Engineer: An arginine juts from a helix of the target, with an acidic residue and a nonpolar patch close by. The protein is a HepT-like ribonuclease domain-containing protein from Sphingomonas, and the binder is a 65-residue minibinder.

The target sequence is MTPEQEVLEDLLLATRALIRSVVETQPLMGQPPSSKEAFEAMTSVQRVASTALLKEFEQLQGTLHSLFRAMLRMLGIRLKGLYPLDIGNHMVELGVIDEPERWVTIVKLRNELVHEYPLGSTERFERVVAALTSIPFLTDAAARAERVIADRHMLEPRS

The starting binder is MPRKVSAKEKSEALDRYTDAFLADPNNDLQSPEVKKARKDFLKVWADYVASEYGEGYGKFLRRLL

How do they meet?

Analyst: All structures and binding effects here are computed predictions, not experimental findings. That arginine is the target's R20. The binder's first helix lies across it and the target's R16, I19, V23 and E24. The following loop reaches the target's Q26 and D140, while the second and third helices cover its P27, L28 and V45. Each mutant is compared with the reference, the best binder so far.

Engineer: The binder's K10 forms a salt bridge with the target's E24. What does K10V do?

Analyst: It is predicted to bind much worse, so the starting design remains the reference. No reliable bound arrangement emerges. Valine cannot pair with a carboxylate and suits helices less well than lysine, and either could matter.

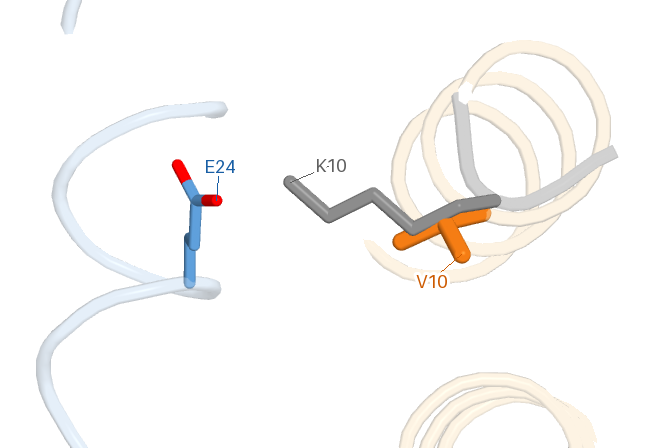
K10V is overlaid on the earlier complex near E24, with the old side chain gray, the new one orange and target residues blue. Each close-up shows one of several predicted models, with close polar atoms joined by dashes; a bond that most other predictions lack is treated as absent in the text.

Engineer: F21, in the first helix, rests against the target's I19, V23 and T139. What about F21Y?

Analyst: That swap is predicted to boost binding, and the mutant becomes the reference. The ring keeps its contacts, and the added hydroxyl hydrogen-bonds to the target's T139. Tyrosine probably suits this spot because it covers a nonpolar patch while satisfying a polar group at its edge.

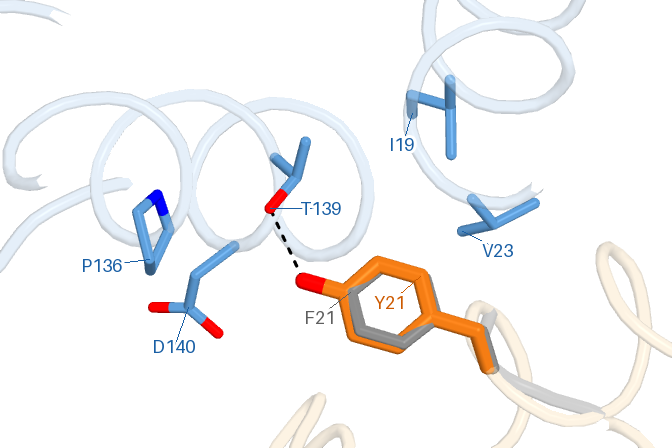
F21Y is shown with the target's I19, V23 and T139.

Engineer: Y21M/N26Y/L42M changes that tyrosine, along with loop residue N26, which grazes the target's D140, and second-helix L42, which leans on its P27. How does it fare?

Analyst: Predicted binding is greatly diminished, and the reference stands. The binder has no dependable placement. Methionine at 21 gives up both ring and hydroxyl, a plausible cause, but the other swaps may share the blame.

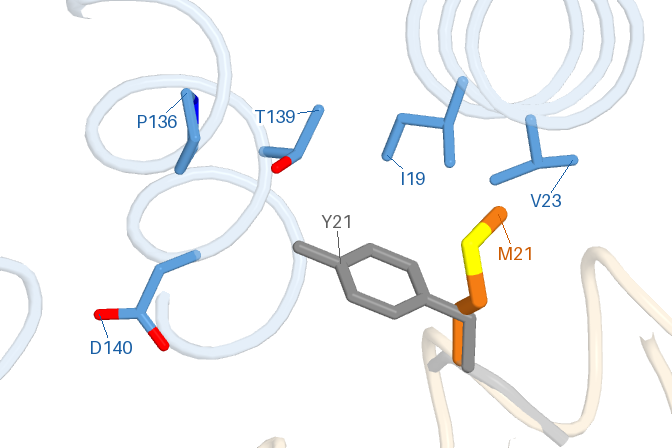
Y21M is overlaid on the earlier complex near the target's I19, V23 and T139.

Engineer: The binder's D15 pairs with the target's R20. Y17 lies against the target's V23 and hydrogen-bonds to its backbone, and L29 touches its Q26. What follows from D15N/Y17W/L29I?

Analyst: The mutant is predicted to bind far worse and is dropped. Its position on the target is uncertain. Asparagine removes a charge facing R20, and tryptophan lacks tyrosine's hydroxyl, but the effects cannot be separated.

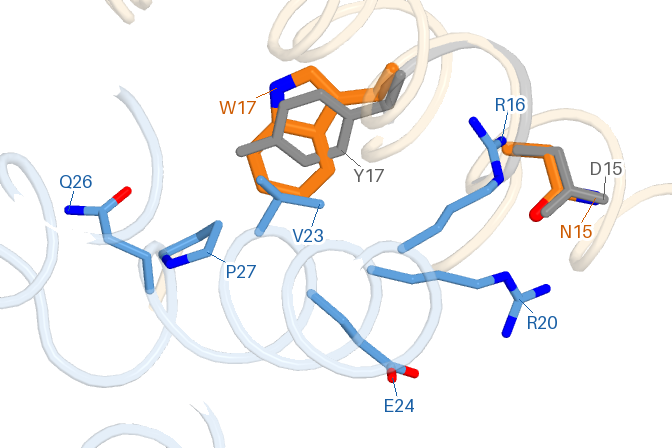
Y17W and D15N are overlaid on the earlier complex near the target's R16, R20 and V23.

Engineer: L14 nestles against the target's R20 and E24, and R38, in the second helix, against its P27. What happens with L14T/R38E?

Analyst: Together they are predicted to destabilize the complex severely, so neither is kept. No trustworthy interface forms in the model. Threonine may cover less of the target's long side chains, and glutamate reverses a charge on a face that approaches the target's acidic E24.

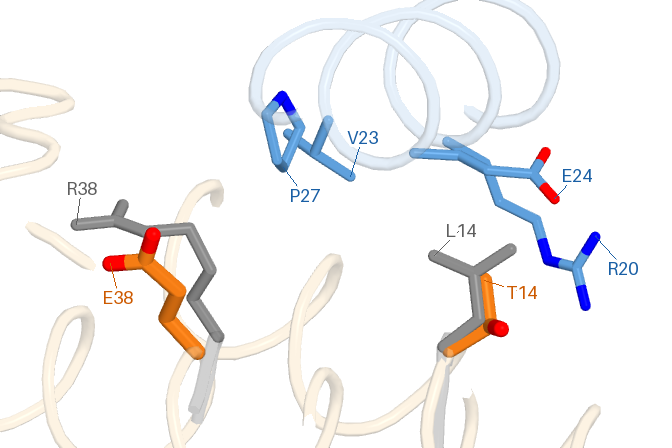
L14T and R38E are overlaid on the earlier complex near the target's R20, E24 and P27.

Engineer: And D15A alone, at the aspartate that bridges to the target's R20?

Analyst: It is predicted to diminish binding sharply, leaving the reference unchanged. Again there is no convincing bound structure. This swap isolates position 15 and suggests that its carboxylate matters, which also fits the earlier mutant containing D15N.

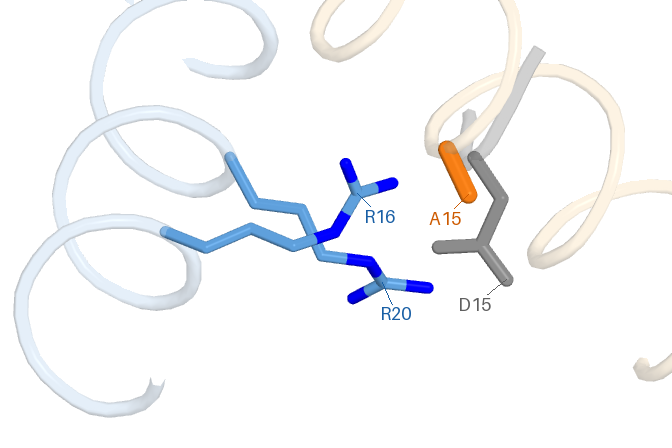
D15A is overlaid on the earlier complex near the target's R16 and R20.

Engineer: S11 hydrogen-bonds to the target's R20 through both side chain and backbone. N27, in the loop, sits against the target's D140, while E52 has no lasting target contact. What of S11E/N27R/E52Q?

Analyst: This mutant is predicted to bind much better, and all three swaps enter the reference. E11 keeps the backbone hydrogen bond and forms a salt bridge with R20. The binder's R27 bridges to D140 and touches the target's T139, while Q52 stays out of steady contact. The binder's D15 now also pairs with the target's R16.

Matching charges at separate parts of the site probably explains the gain, though no single swap can be credited. The bridge from K10 to the target's E24 disappears, so losing that bridge may not be the whole explanation for K10V.

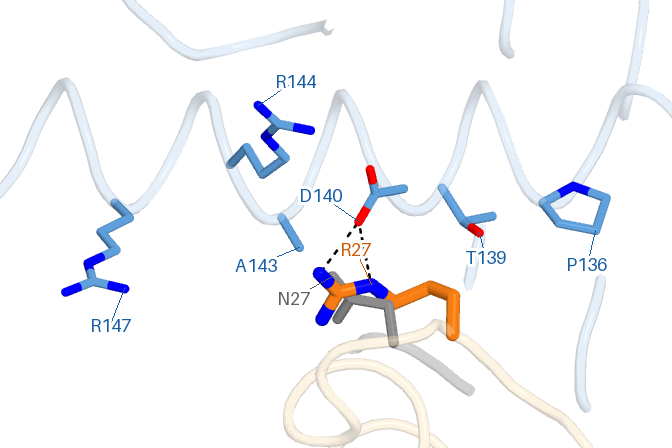
N27R is shown with the target's T139, D140 and R147.

Engineer: L29 contacts the target's Q26, and L64, in the third helix, only brushes its P27 and L28. What does L29F/L64F give?

Analyst: The pair is predicted to stabilize the complex and is carried into the reference. F29 reaches the target's V23 as well as Q26, and F64 settles against its L28 and V45. The binder's R38 gains a hydrogen bond to Q26, and R27 shifts from the target's T139 to P136. The larger rings likely cover nonpolar surface that leucine could not reach, though their separate contributions are unknown.

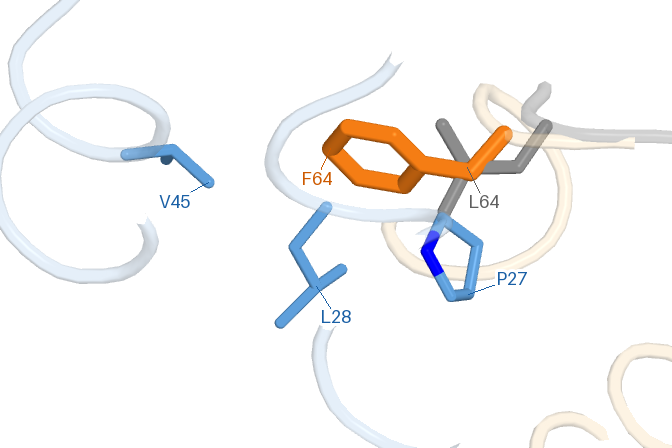
L64F is shown with the target's P27, L28 and V45.

Engineer: L14 lies on the target's R20 and E24, D19 pairs with its R16, and L61 skims its L28. How about L14F/D19Q/L61H?

Analyst: It is predicted to bind far worse, and the reference holds. The model finds no secure way to seat the binder. A ring at 14 may crowd the interface, and glutamine at 19 cannot make the salt bridge, but histidine at 61 could contribute too.

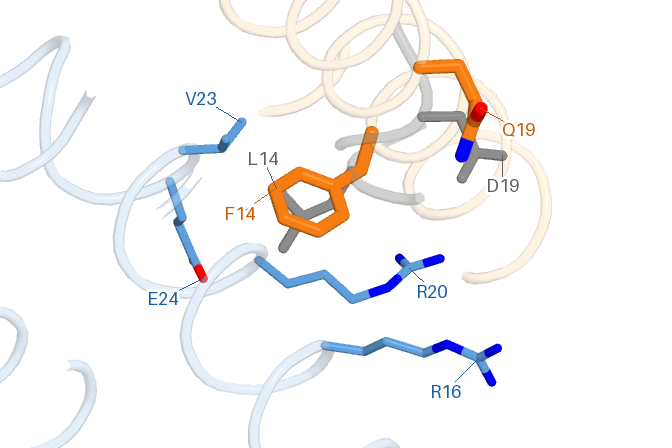
L14F and D19Q are shown with the target's R16, R20 and E24.

Engineer: R27 touches the target's P136 and bridges to D140, though it lies near the like-charged R147. F29 covers the target's V23 and Q26, and L61 grazes its L28. What about R27H/F29T/L61F?

Analyst: These swaps are predicted to diminish binding greatly and are set aside. H27 contacts the target's T139 and D140 without a salt bridge, T29 hardly reaches Q26, and F61 makes no consistent contact. The binder's R38 loses its hydrogen bond, and F60 leaves the target's V45. K10 and W45 of the binder pick up the target's E24, but that apparently cannot offset the weaker grip of the loop.

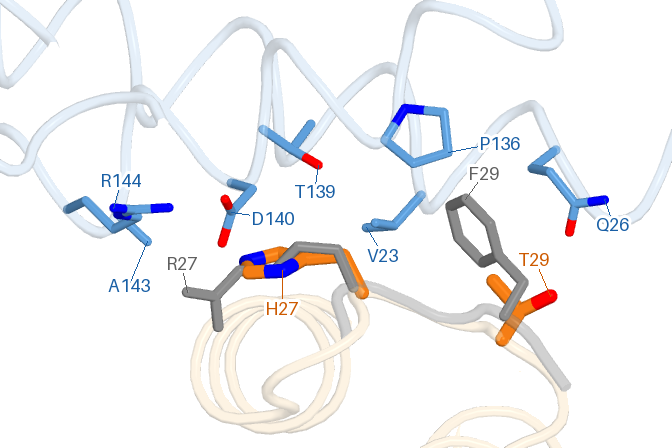
R27H and F29T are shown with the target's V23, Q26 and D140.

Engineer: L14R/F29A/F60I replaces the leucine on the target's R20 and E24, the ring on its V23 and Q26, and the ring on its V45. What is the result?

Analyst: The complex is predicted to be strongly destabilized, so the reference stays. No bound arrangement is credible. Arginine at 14 could repel R20, and the other swaps shrink nonpolar side chains at the interface. Any of these might be responsible.

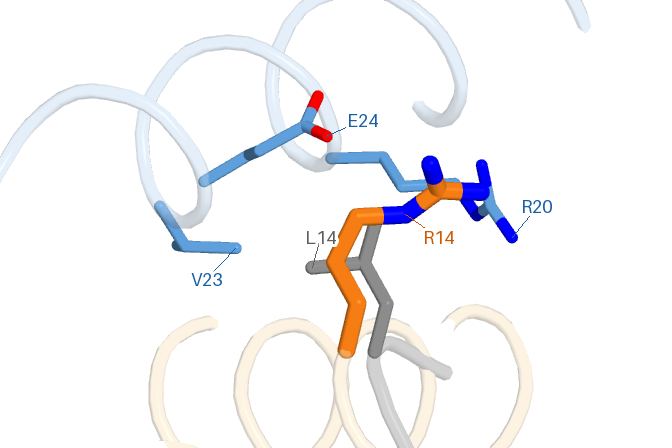
L14R is overlaid on the earlier complex near the target's R20, V23 and E24.

Engineer: Y17 hydrogen-bonds to the backbone of the target's V23, and Y21 to its T139, with both rings against V23. What does Y17N/Y21L do?

Analyst: It is predicted to bind much worse and is not retained. N17 still touches V23 but loses the hydrogen bond. L21 only brushes the target's I19 and V23 and no longer reaches T139. Contacts also shift elsewhere, with F64 leaving the target's V45. The shorter side chains seem unable to replace tyrosine's combination of surface and reach.

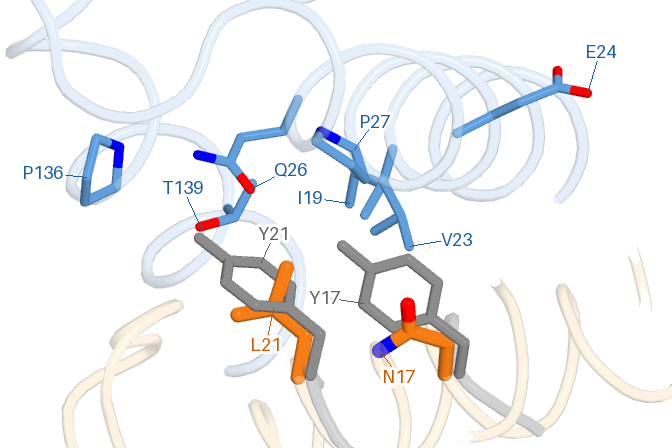
Y21L and Y17N are shown with the target's I19, V23 and T139.

Engineer: R38 hydrogen-bonds to the target's Q26 and rests on P27, while F41 lies against its E24. And R38F/F41Y?

Analyst: Predicted binding is essentially unchanged, and the reference is kept. F38 still covers P27 without the hydrogen bond, while Y41 gains one to E24. The binder's K10 and W45 also engage E24, but Y21, L42 and F64 each give up some packing. Gains and losses may simply cancel.

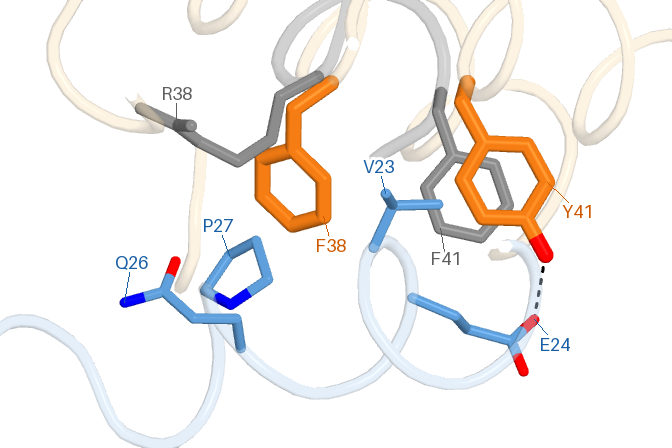
R38F and F41Y are shown with the target's E24, Q26 and P27.

Engineer: R27 pairs with the target's D140 and touches P136, and the binder's Q30 just reaches the target's Q31. How does R27T/Q30N compare?

Analyst: It is predicted to bind worse, so neither swap stays. T27 hydrogen-bonds to the backbone of P136 and still touches D140, and N30 hydrogen-bonds to Q31. These neutral bonds probably do not repay the lost salt bridge, a reading that also fits histidine at 27.

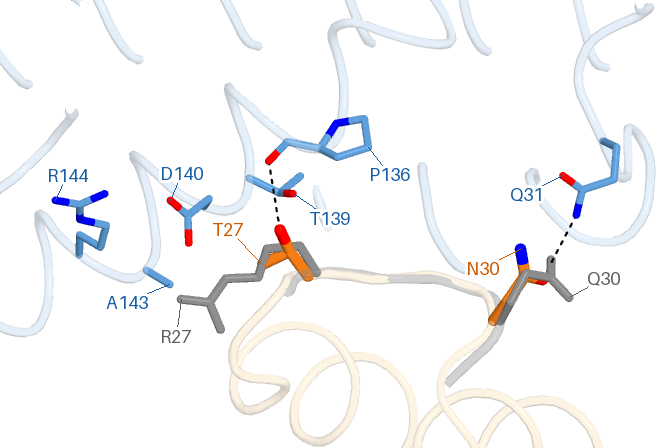
R27T and Q30N are shown with the target's Q31, P136 and D140.

Engineer: L14 sits on the target's R20 and E24, Y17 bonds to its V23 backbone, and R38 to its Q26. What comes of L14T/Y17N/R38K?

Analyst: The combination is predicted to destabilize the complex substantially and is discarded. T14 still touches R20 and E24, N17 touches V23, and K38 touches the target's P27, but the hydrogen bonds from 17 and 38 are gone. K10 regains its bridge to E24. Since R38F/F41Y loses the Q26 bond at no net cost, the first-helix swaps are the likelier cause.

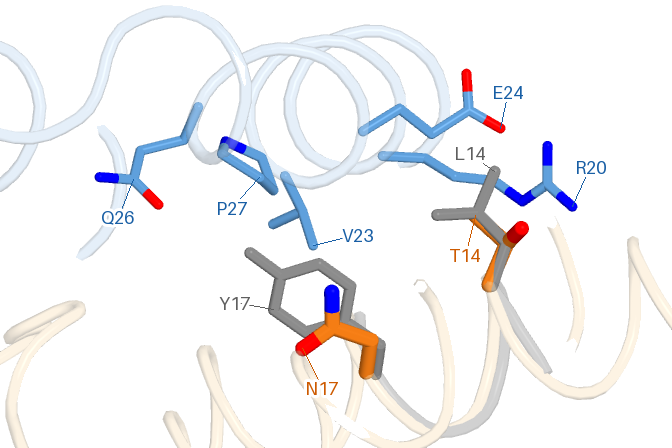
L14T and Y17N are shown with the target's R20, V23 and E24.

Engineer: With L14 against the target's R20 and E24, and Y21 on its I19, V23 and T139, what does L14A/Y21F do?

Analyst: It is predicted to diminish binding markedly, and the reference remains. A14 scarcely meets R20 or E24, and E11 loses its backbone hydrogen bond to R20. F21 keeps the packing but cannot hydrogen-bond to T139. The earlier F21Y result suggests that the missing hydroxyl costs something, and a gap at 14 probably adds to the loss.

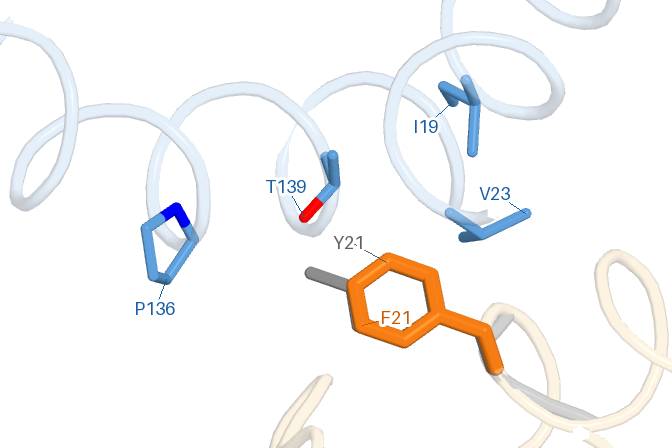
Y21F is shown with the target's I19, V23 and T139.

Engineer: Which design comes out best overall?

Analyst: The one carrying S11E/F21Y/N27R/L29F/E52Q/L64F. It is predicted to bind far better than the start, with a confidently modelled interface.

Its sequence is MPRKVSAKEKEEALDRYTDAYLADPNRDFQSPEVKKARKDFLKVWADYVASQYGEGYGKFLRRFL

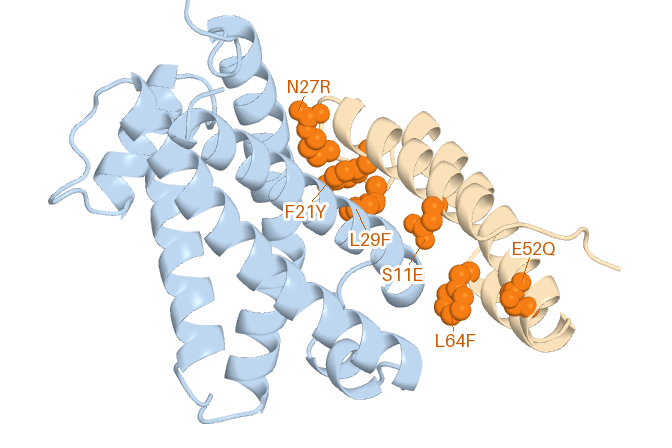
The final complex shows the target in pale blue and the binder in pale orange, with side chains that differ from the start as orange spheres.

Engineer: What does this target want from a binder?

Analyst: The predictions favor acidic side chains at binder positions 11, 15 and 19, facing the target's R16 and R20, with the clearest evidence at 15. They favor tyrosines at 17 and 21, which cover the target's V23 and hydrogen-bond to its backbone and to T139. Arginine at 27 suits the target's D140, and phenylalanines at 29 and 64 extend the packing over its V23, L28 and V45.

Leucine looks best at 14, although every alternative comes with other swaps. Positions 38 and 41 accept at least one aromatic pairing. The predictions argue against valine at 10, neutralizing 15 or 27, and shrinking the rings at 17, 21 or 29.